Editing a nanobody against a putative lipoprotein from Leptonema

Target, the Leptonema putative lipoprotein or possibly one domain of it: MARILVLAILTLLFTACHDPVEQKCLKICDKVVQCAASDQGAELQTRVRISCMDGCTIHQADILECYNENMECETLGKCMFNAIMSQY

Starting nanobody, numbered sequentially rather than by an antibody scheme: QVQLVESGGGLVQAGGSLKVSCAASGRYFGLYAMAWFRQAPGKEREFVSGITVSGSTKYADSVKGRFTISRDNTKNTVSLQMDSLKPEDTAVYYCAAEFSFTVDFDFELPAAYWGQGTQVTVSS

Computed backbone of the complex, before any changes:
Amino acid sequence: MARILVLAILTLLFTACHDPVEQKCLKICDKVVQCAASDQGAELQTRVRISCMDGCTIHQADILECYNENMECETLGKCMFNAIMSQY
Amino acid sequence: QVQLVESGGGLVQAGGSLKVSCAASGRYFGLYAMAWFRQAPGKEREFVSGITVSGSTKYADSVKGRFTISRDNTKNTVSLQMDSLKPEDTAVYYCAAEFSFTVDFDFELPAAYWGQGTQVTVSS
Repeated sequence: MARILVLAILTLLFTACHDPVEQKCLKICDKVVQCAASDQGAELQTRVRISCMDGCTIHQADILECYNENMECETLGKCMFNAIMSQY
Repeated sequence: QVQLVESGGGLVQAGGSLKVSCAASGRYFGLYAMAWFRQAPGKEREFVSGITVSGSTKYADSVKGRFTISRDNTKNTVSLQMDSLKPEDTAVYYCAAEFSFTVDFDFELPAAYWGQGTQVTVSS
């Protein structure tokens, strides 16, 4: 019983860690926080990150059409804005 | 960091019009939901109007049809056009901002960023 329970817990943890939408949004939103709030305290950085993650999971496909890891902050902002606005 | 500076307040006669503006500094203005709040002497700060990233607007019932919120992402400004002003509109008007990636934003107190306020006085 203990081995089966431990294996089940590890399987659940691996499944959560391999969500490709969340992993990509985590990287994107870390950069958004760096660009928008790097000089702010932890509370504000967390608010920005949470908001970014909420929107990124909705708009990921559109963000990925323009996103790359080496973007300048200004270009990233335009990419994010255009992805949000693509549904309007 | 984001800083918000209001301007355009002043004294106006009842029935008159006034435009207040808020200049934002910092990155990603277009990714912030923007709002106006006001506080009259002896009253709690109250929501007046808000505008989302997508440009959707919300108004307090007391100002609907008289006030118009707008944003200019090129100039990093949000403005509130106030028409048919009444003495009860007399207050300090505050600009507020919250980072938001969604079209549906419930404007709540407190926001992450606040300006210092601009005084609007409507005389009889």

All structures and binding effects described here are computed predictions, not laboratory measurements.

1. Problem: S54→T + A112→G in the binder: keep or toss, binding-wise? Solution: Keep; predicted binding improves. In CDR2, threonine rests against target Y88 just as serine does. In CDR3, alanine lies against target R47, whereas glycine only grazes R47 and L44, and binder T102 gains contact with target D54. Glycine may let the loop settle differently, but neither edit can be credited alone. Both enter the parent sequence, the best design so far, on which edits build.

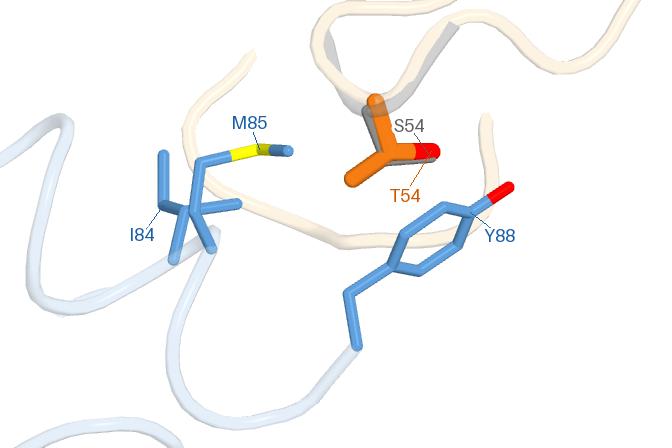
S54→T near target I84, M85 and Y88, with the old side chain gray, the new one orange and target residues blue. Throughout, dashed lines are the polar contacts of just the one model drawn; the text goes by what most predictions agree on, which may be fewer bonds.

2. Problem: Give me a call on T54→V: keep, cut, or indifferent? Solution: Indifferent; modelled binding is about flat. Valine replaces threonine's hydroxyl with a methyl and still leans on target Y88, while binder Y113 picks up target Q40. The hydroxyl therefore seems dispensable beside this aromatic ring. The parent sequence retains T54.

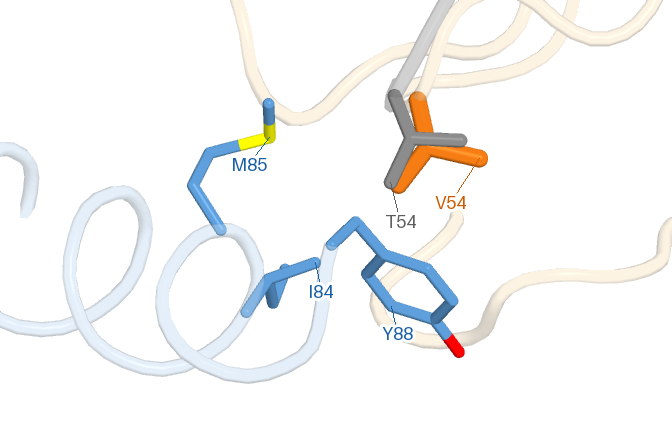
T54→V beside target I84, M85 and Y88.

3. Problem: Is L31→F + F99→G deleterious to binding of the target? Solution: Yes, severely so in the prediction, and the pair is dropped. In the parent sequence, L31 of CDR1 meets target M80 and F81, while F99 of CDR3 covers target V32, V48 and C52. The edited binder cannot be placed reliably. Glycine could leave a hydrophobic hollow, and phenylalanine could crowd position 31, but their effects cannot be separated.

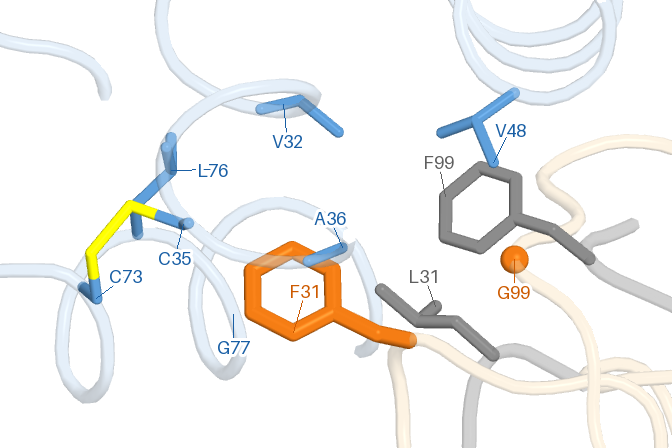
L31→F + F99→G with target V32, C35, A36, V48, C73, L76 and G77.

4. Problem: F99→I: keep or toss? Solution: Either; computed binding is essentially unaffected, so F99 stays. Isoleucine holds target V48 but gives up V32, C52 and the backbone hydrogen bond to S51. Binder F101 now reaches target V32 and S51 while leaving G55, and binder V53 leaves target F81 and I84. The nearby F101 ring may be covering for the smaller side chain.

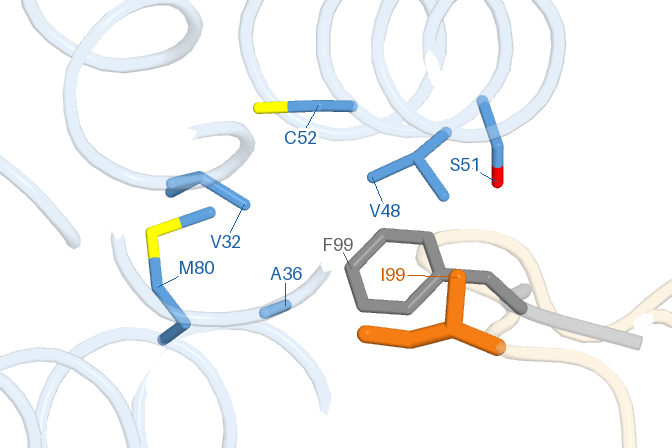
F99→I among target V32, A36, V48, S51, C52 and M80.

5. Problem: Your call on S100→R + Y113→S: keep, cut, or indifferent? Solution: Cut; predicted binding worsens. Both positions are in CDR3. S100 only brushes target S51, and arginine finds no lasting partner. Y113 lies against target L44, a contact that serine loses. Removing that ring from a hydrophobic neighbour is a plausible cost, although the arginine may contribute too.

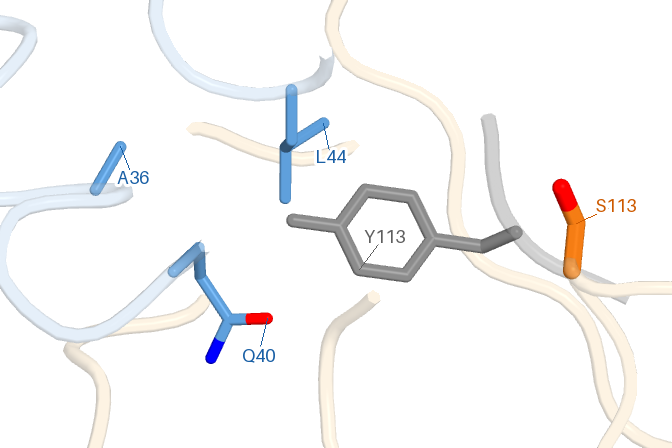
Y113→S near target A36, Q40 and L44.

6. Problem: Is E98→Q deleterious to binding? Solution: Yes, it is predicted to be strongly deleterious, and E98 stays. This CDR3 glutamate forms a salt bridge with target R47. Glutamine has nearly the same shape but no charge, and with it no dependable complex emerges. So small a chemical change suggests that the negative charge itself helps locate the binder.

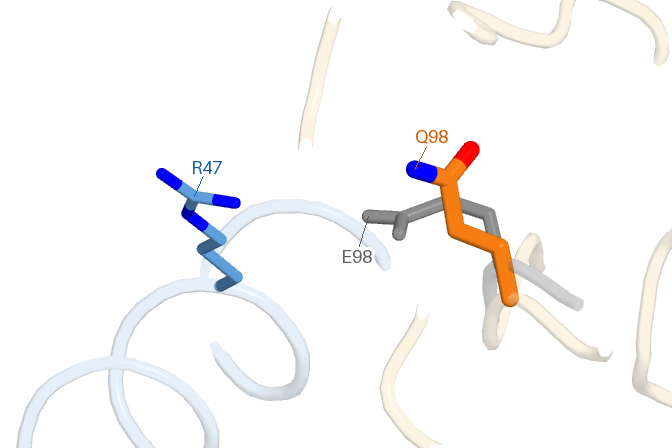
E98→Q opposite target R47.

7. Problem: F99→M: keep or toss, binding-wise? Solution: Either; expected binding hardly moves. Methionine preserves the contact with target V48 and the backbone hydrogen bond to S51, but releases V32 and C52. Binder F101 gains target S51, and binder V53 loses target I84. A flexible hydrophobic chain appears adequate in this setting, though the parent sequence keeps F99.

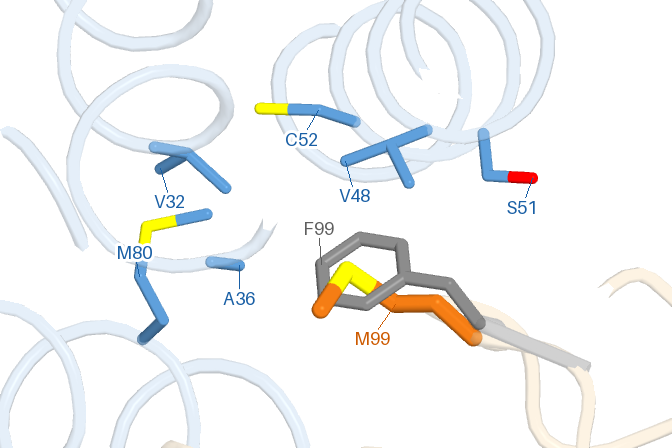
F99→M among target V32, A36, V48, S51, C52 and M80.

8. Problem: Give me a call on Y28→T + P110→Y: keep, cut, or indifferent? Solution: Cut; modelled binding worsens sharply. Y28 of CDR1 normally spreads over target C35, A36, C73 and G77 and hydrogen-bonds to the C73 backbone. The backbone of P110, in CDR3, hydrogen-bonds to target R47. With both replaced, the binder's position is too uncertain to read. Losing the ring, losing proline's rigidity, or both could be responsible.

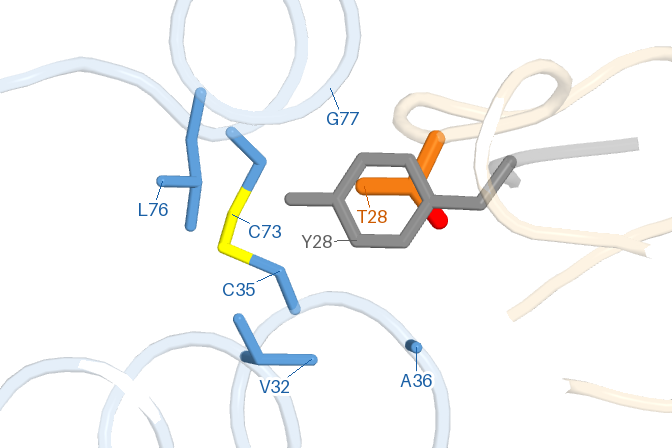
Y28→T with target V32, C35, A36, C73, L76 and G77.

9. Problem: Is R27→K deleterious to binding of the target? Solution: Yes, predicted binding falls, so R27 remains. This CDR1 arginine touches target C35 and C73, hydrogen-bonds to the C35 backbone and forms a salt bridge with E74. Lysine merely skims C73, and the backbone hydrogen bonds from binder F99 and P110 also disappear. Positive charge alone seems insufficient; arginine's broad, flat end probably suits this surface better.

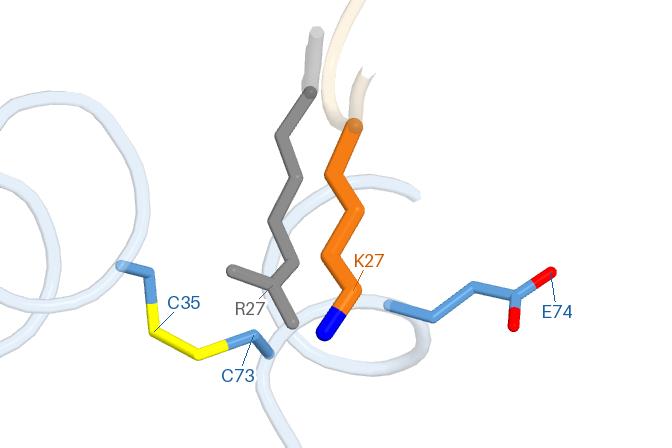
R27→K beside target C35, C73 and E74.

10. Problem: Y28→T by itself: keep or toss? Solution: Toss; computed binding worsens. Threonine makes only glancing contact with target C73 and G77, losing tyrosine's broad coverage and its hydrogen bond. Binder R27 also loses its bond to the target C35 backbone. New hydrogen bonds from binder Y32 and Y113 to the target A36 backbone apparently fail to compensate. The setback is milder than in design 8, suggesting that P110→Y adds harm there.

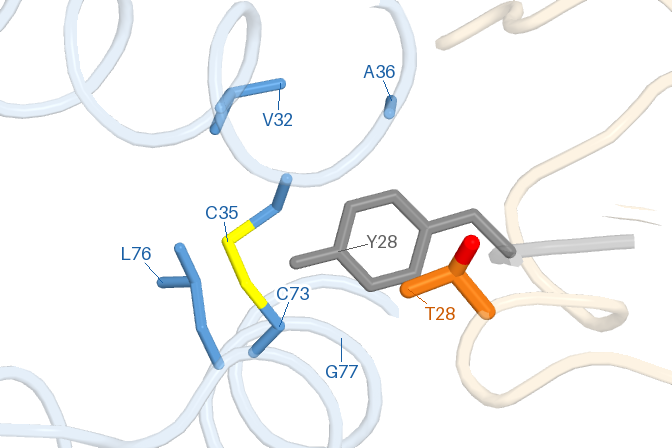
Y28→T alone, with target V32, C35, A36, C73, L76 and G77.

11. Problem: Your call on F101→M: keep, cut, or indifferent? Solution: Keep; predicted binding improves, and M101 joins the parent sequence. At this CDR3 position, methionine retains the backbone hydrogen bond to target S51 and the contacts with C52, G55, M80 and I84. It gives up target C56 and I63, and binder P110 loses its bond to target R47. These losses do not explain the gain, though a flexible chain might fit this hydrophobic patch with less strain.

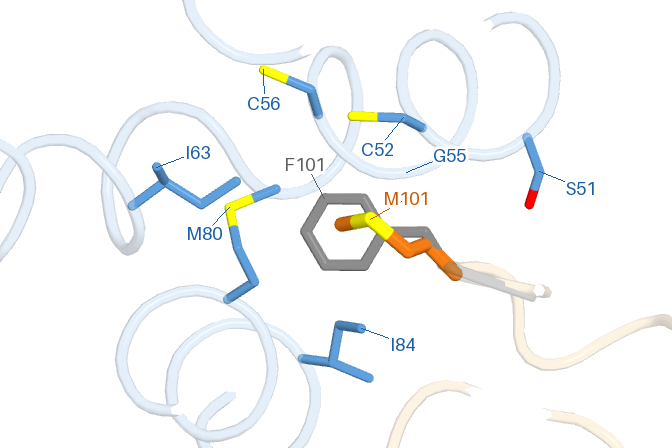
F101→M among target S51, C52, G55, C56, I63, M80 and I84.

12. Problem: Is R27→W deleterious to binding? Solution: No, it is modelled as roughly neutral, and R27 stays. Tryptophan loses arginine's hydrogen bond to the target C35 backbone, but covers target V32, C35, A36, C73 and G77 and bonds to the C73 backbone. That is largely the job of binder Y28, which shifts to target E74, K78 and F81. One ring seems to take over from another with little net benefit.

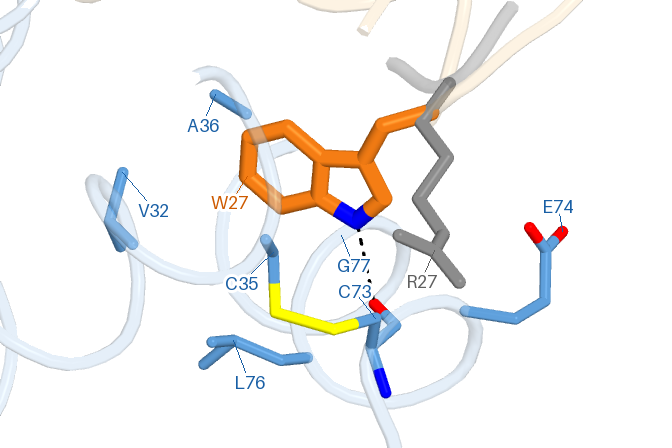
R27→W with target V32, C35, A36, C73, E74, L76 and G77.

13. Problem: Y28→H: keep or toss, binding-wise? Solution: Toss; expected binding worsens. Histidine sustains none of tyrosine's contacts with target C35, A36, C73 and G77. Binder F29 moves onto target V32, C35 and A36, while binder R27 loses its hydrogen bond and binder L31 leaves target M80. Like threonine, histidine may be too small and polar to hold CDR1 in place here.

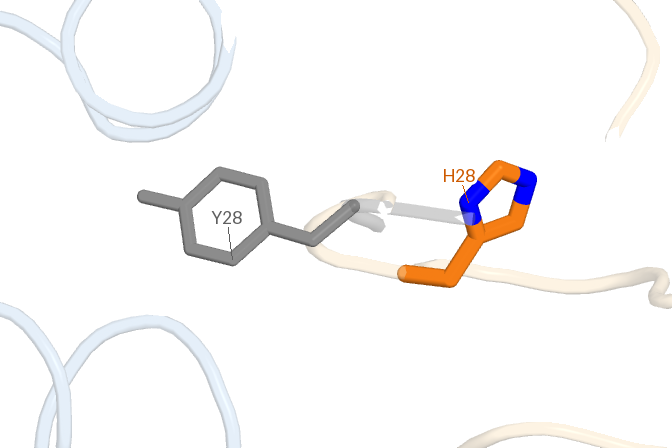
Y28→H, with the old binder overlaid on the new pose and no target residues drawn.

14. Problem: Give me a call on Y32→H: keep, cut, or indifferent? Solution: Keep; computed binding improves, and H32 enters the parent sequence. This CDR1 tyrosine only just reaches target A36, and histidine has no persistent contact with the target. Binder R27 does gain contact with target C35. The benefit may be indirect, through the way the loop sits, but the contacts do not settle it.

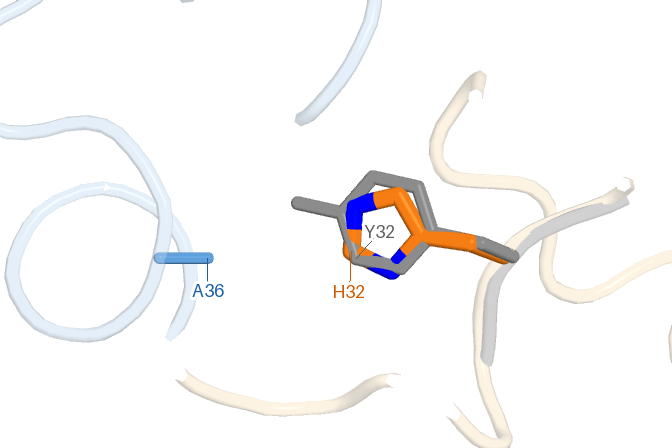
Y32→H near target A36.

15. Problem: On the current parent sequence, is F99→I deleterious to binding? Solution: Yes, strongly so by prediction, and it is discarded. Phenylalanine spans target V32, V48, S51 and C52; isoleucine keeps only V48, and binder M101 loses target G55. The same edit is neutral in design 4, where F101 reaches over to target V32. Methionine may be unable to compensate that way, although binder position 32 also differs between the two designs.

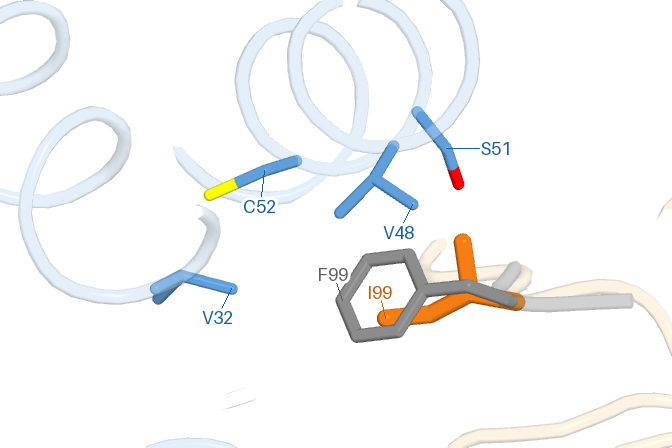
F99→I against target V32, V48, S51 and C52.

16. Problem: F99→W: keep or toss? Solution: Toss; predicted binding is much worse. Tryptophan still meets target V32, V48 and S51, but trades C52 for A36. Binder R27 no longer rests on target C35, and binder Y113 leaves target Q40, which now hydrogen-bonds to binder Q1. The larger ring may disturb its neighbours, though these modest shifts hardly explain so large a drop.

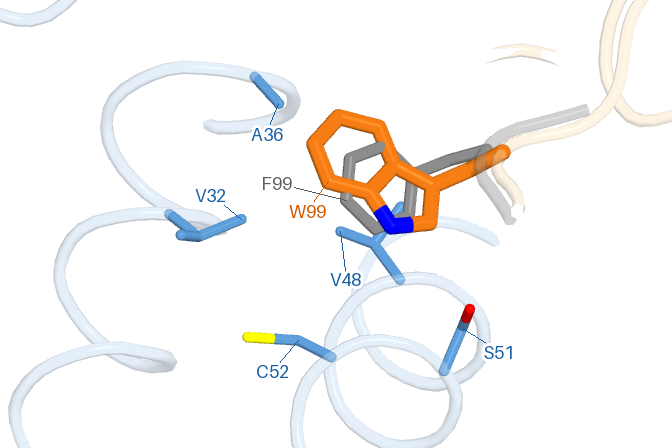
F99→W against target V32, A36, V48, S51 and C52.

17. Problem: Your call on V103→L + Y113→E: keep, cut, or indifferent? Solution: Cut; modelled binding falls steeply. In the parent sequence's CDR3, V103 touches target Y88, and Y113 lies along target Q40 and L44. No trustworthy bound arrangement results after the edits. A charged glutamate would plausibly suit L44 poorly, but the bulkier leucine cannot be cleared of blame.

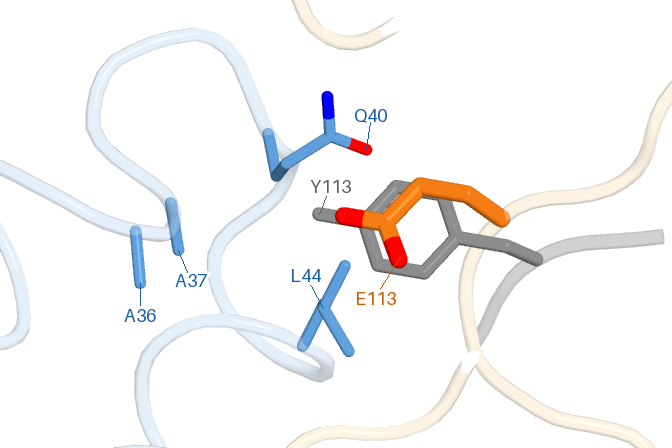
Y113→E near target A36, A37, Q40 and L44.

18. Problem: Is M101→Q deleterious to binding of the target? Solution: Yes, the predicted loss is large, and M101 stays. Glutamine keeps the backbone hydrogen bond to target S51 and still touches G55, but loses C52, M80 and I84. Binder T102 and Y113 also part from target D54 and Q40, respectively. Since the two side chains are similar in length, the likely trouble is a polar amide facing a hydrophobic patch.

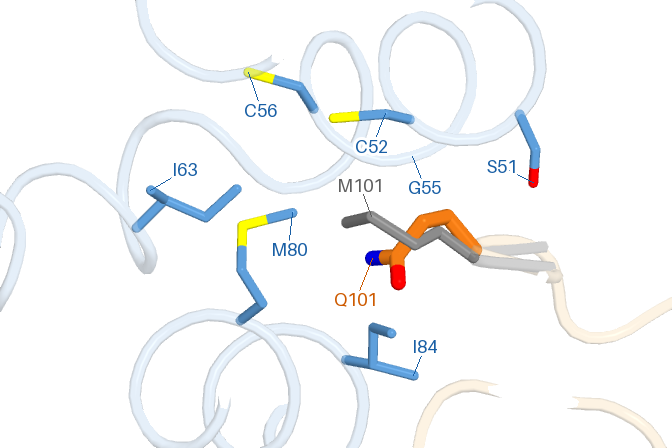
M101→Q among target S51, C52, G55, C56, I63, M80 and I84.

19. Problem: Y113→M: keep or toss, binding-wise? Solution: Toss; computed binding worsens greatly. Tyrosine rests on target Q40 and L44, whereas methionine settles against nothing on the target. This single edit shows that position 113 matters in its own right. Hydrophobicity alone seems insufficient, and the surface may need a broad, rigid ring.

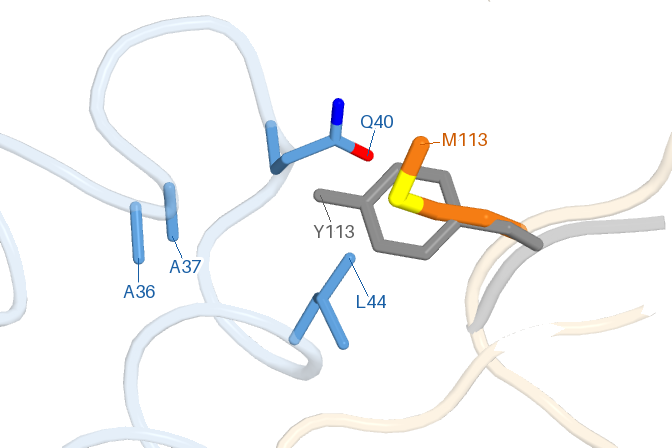
Y113→M near target A36, A37, Q40 and L44.

The best overall is design 14, which carries Y32→H + S54→T + F101→M + A112→G. It is predicted to bind far better than the starting nanobody, with a confidently modelled interface.

Final sequence: QVQLVESGGGLVQAGGSLKVSCAASGRYFGLHAMAWFRQAPGKEREFVSGITVTGSTKYADSVKGRFTISRDNTKNTVSLQMDSLKPEDTAVYYCAAEFSMTVDFDFELPAGYWGQGTQVTVSS

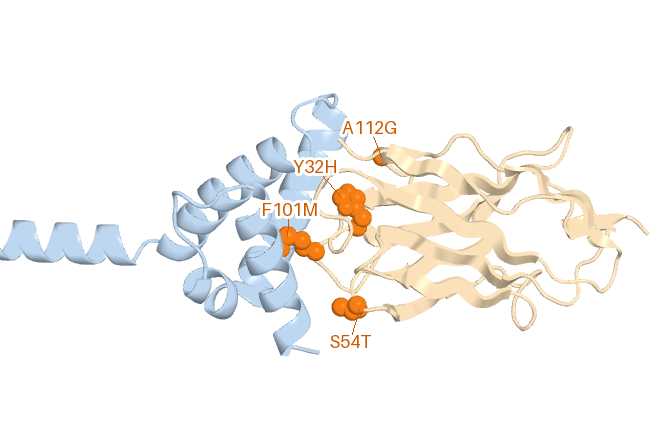
The whole final complex, with the target pale blue, the binder pale orange and the side chains that differ from the start as orange spheres.

What does this target want from a binder? In CDR3, the predictions favor hydrophobic side chains against the target's helices: phenylalanine at 99 over target V32, V48 and C52, and methionine, ahead of phenylalanine, at 101 against target M80 and I84. Beside these they favor a negative charge at 98, opposite target R47, and tyrosine at 113, along target Q40 and L44.

In CDR1, they favor tyrosine at 28 on the target patch around C35 and C73, arginine or tryptophan at 27, and histidine over tyrosine at 32, for unclear reasons. Binder L31 covers target M80 and F81, but is never edited alone. In CDR2, threonine and valine at 54 serve about equally beside target Y88. Glycine at binder 112 is supported only together with the edit at 54.

The predictions argue against neutralizing binder position 98, putting a polar amide at 101, replacing the tyrosine at 28 or 113 with something smaller, using lysine at 27 or enlarging 99 to tryptophan. Isoleucine and methionine at 99 are tolerated alongside F101 and Y32, but isoleucine is costly once those become M101 and H32, so a harmless edit needs checking again whenever the parent sequence changes.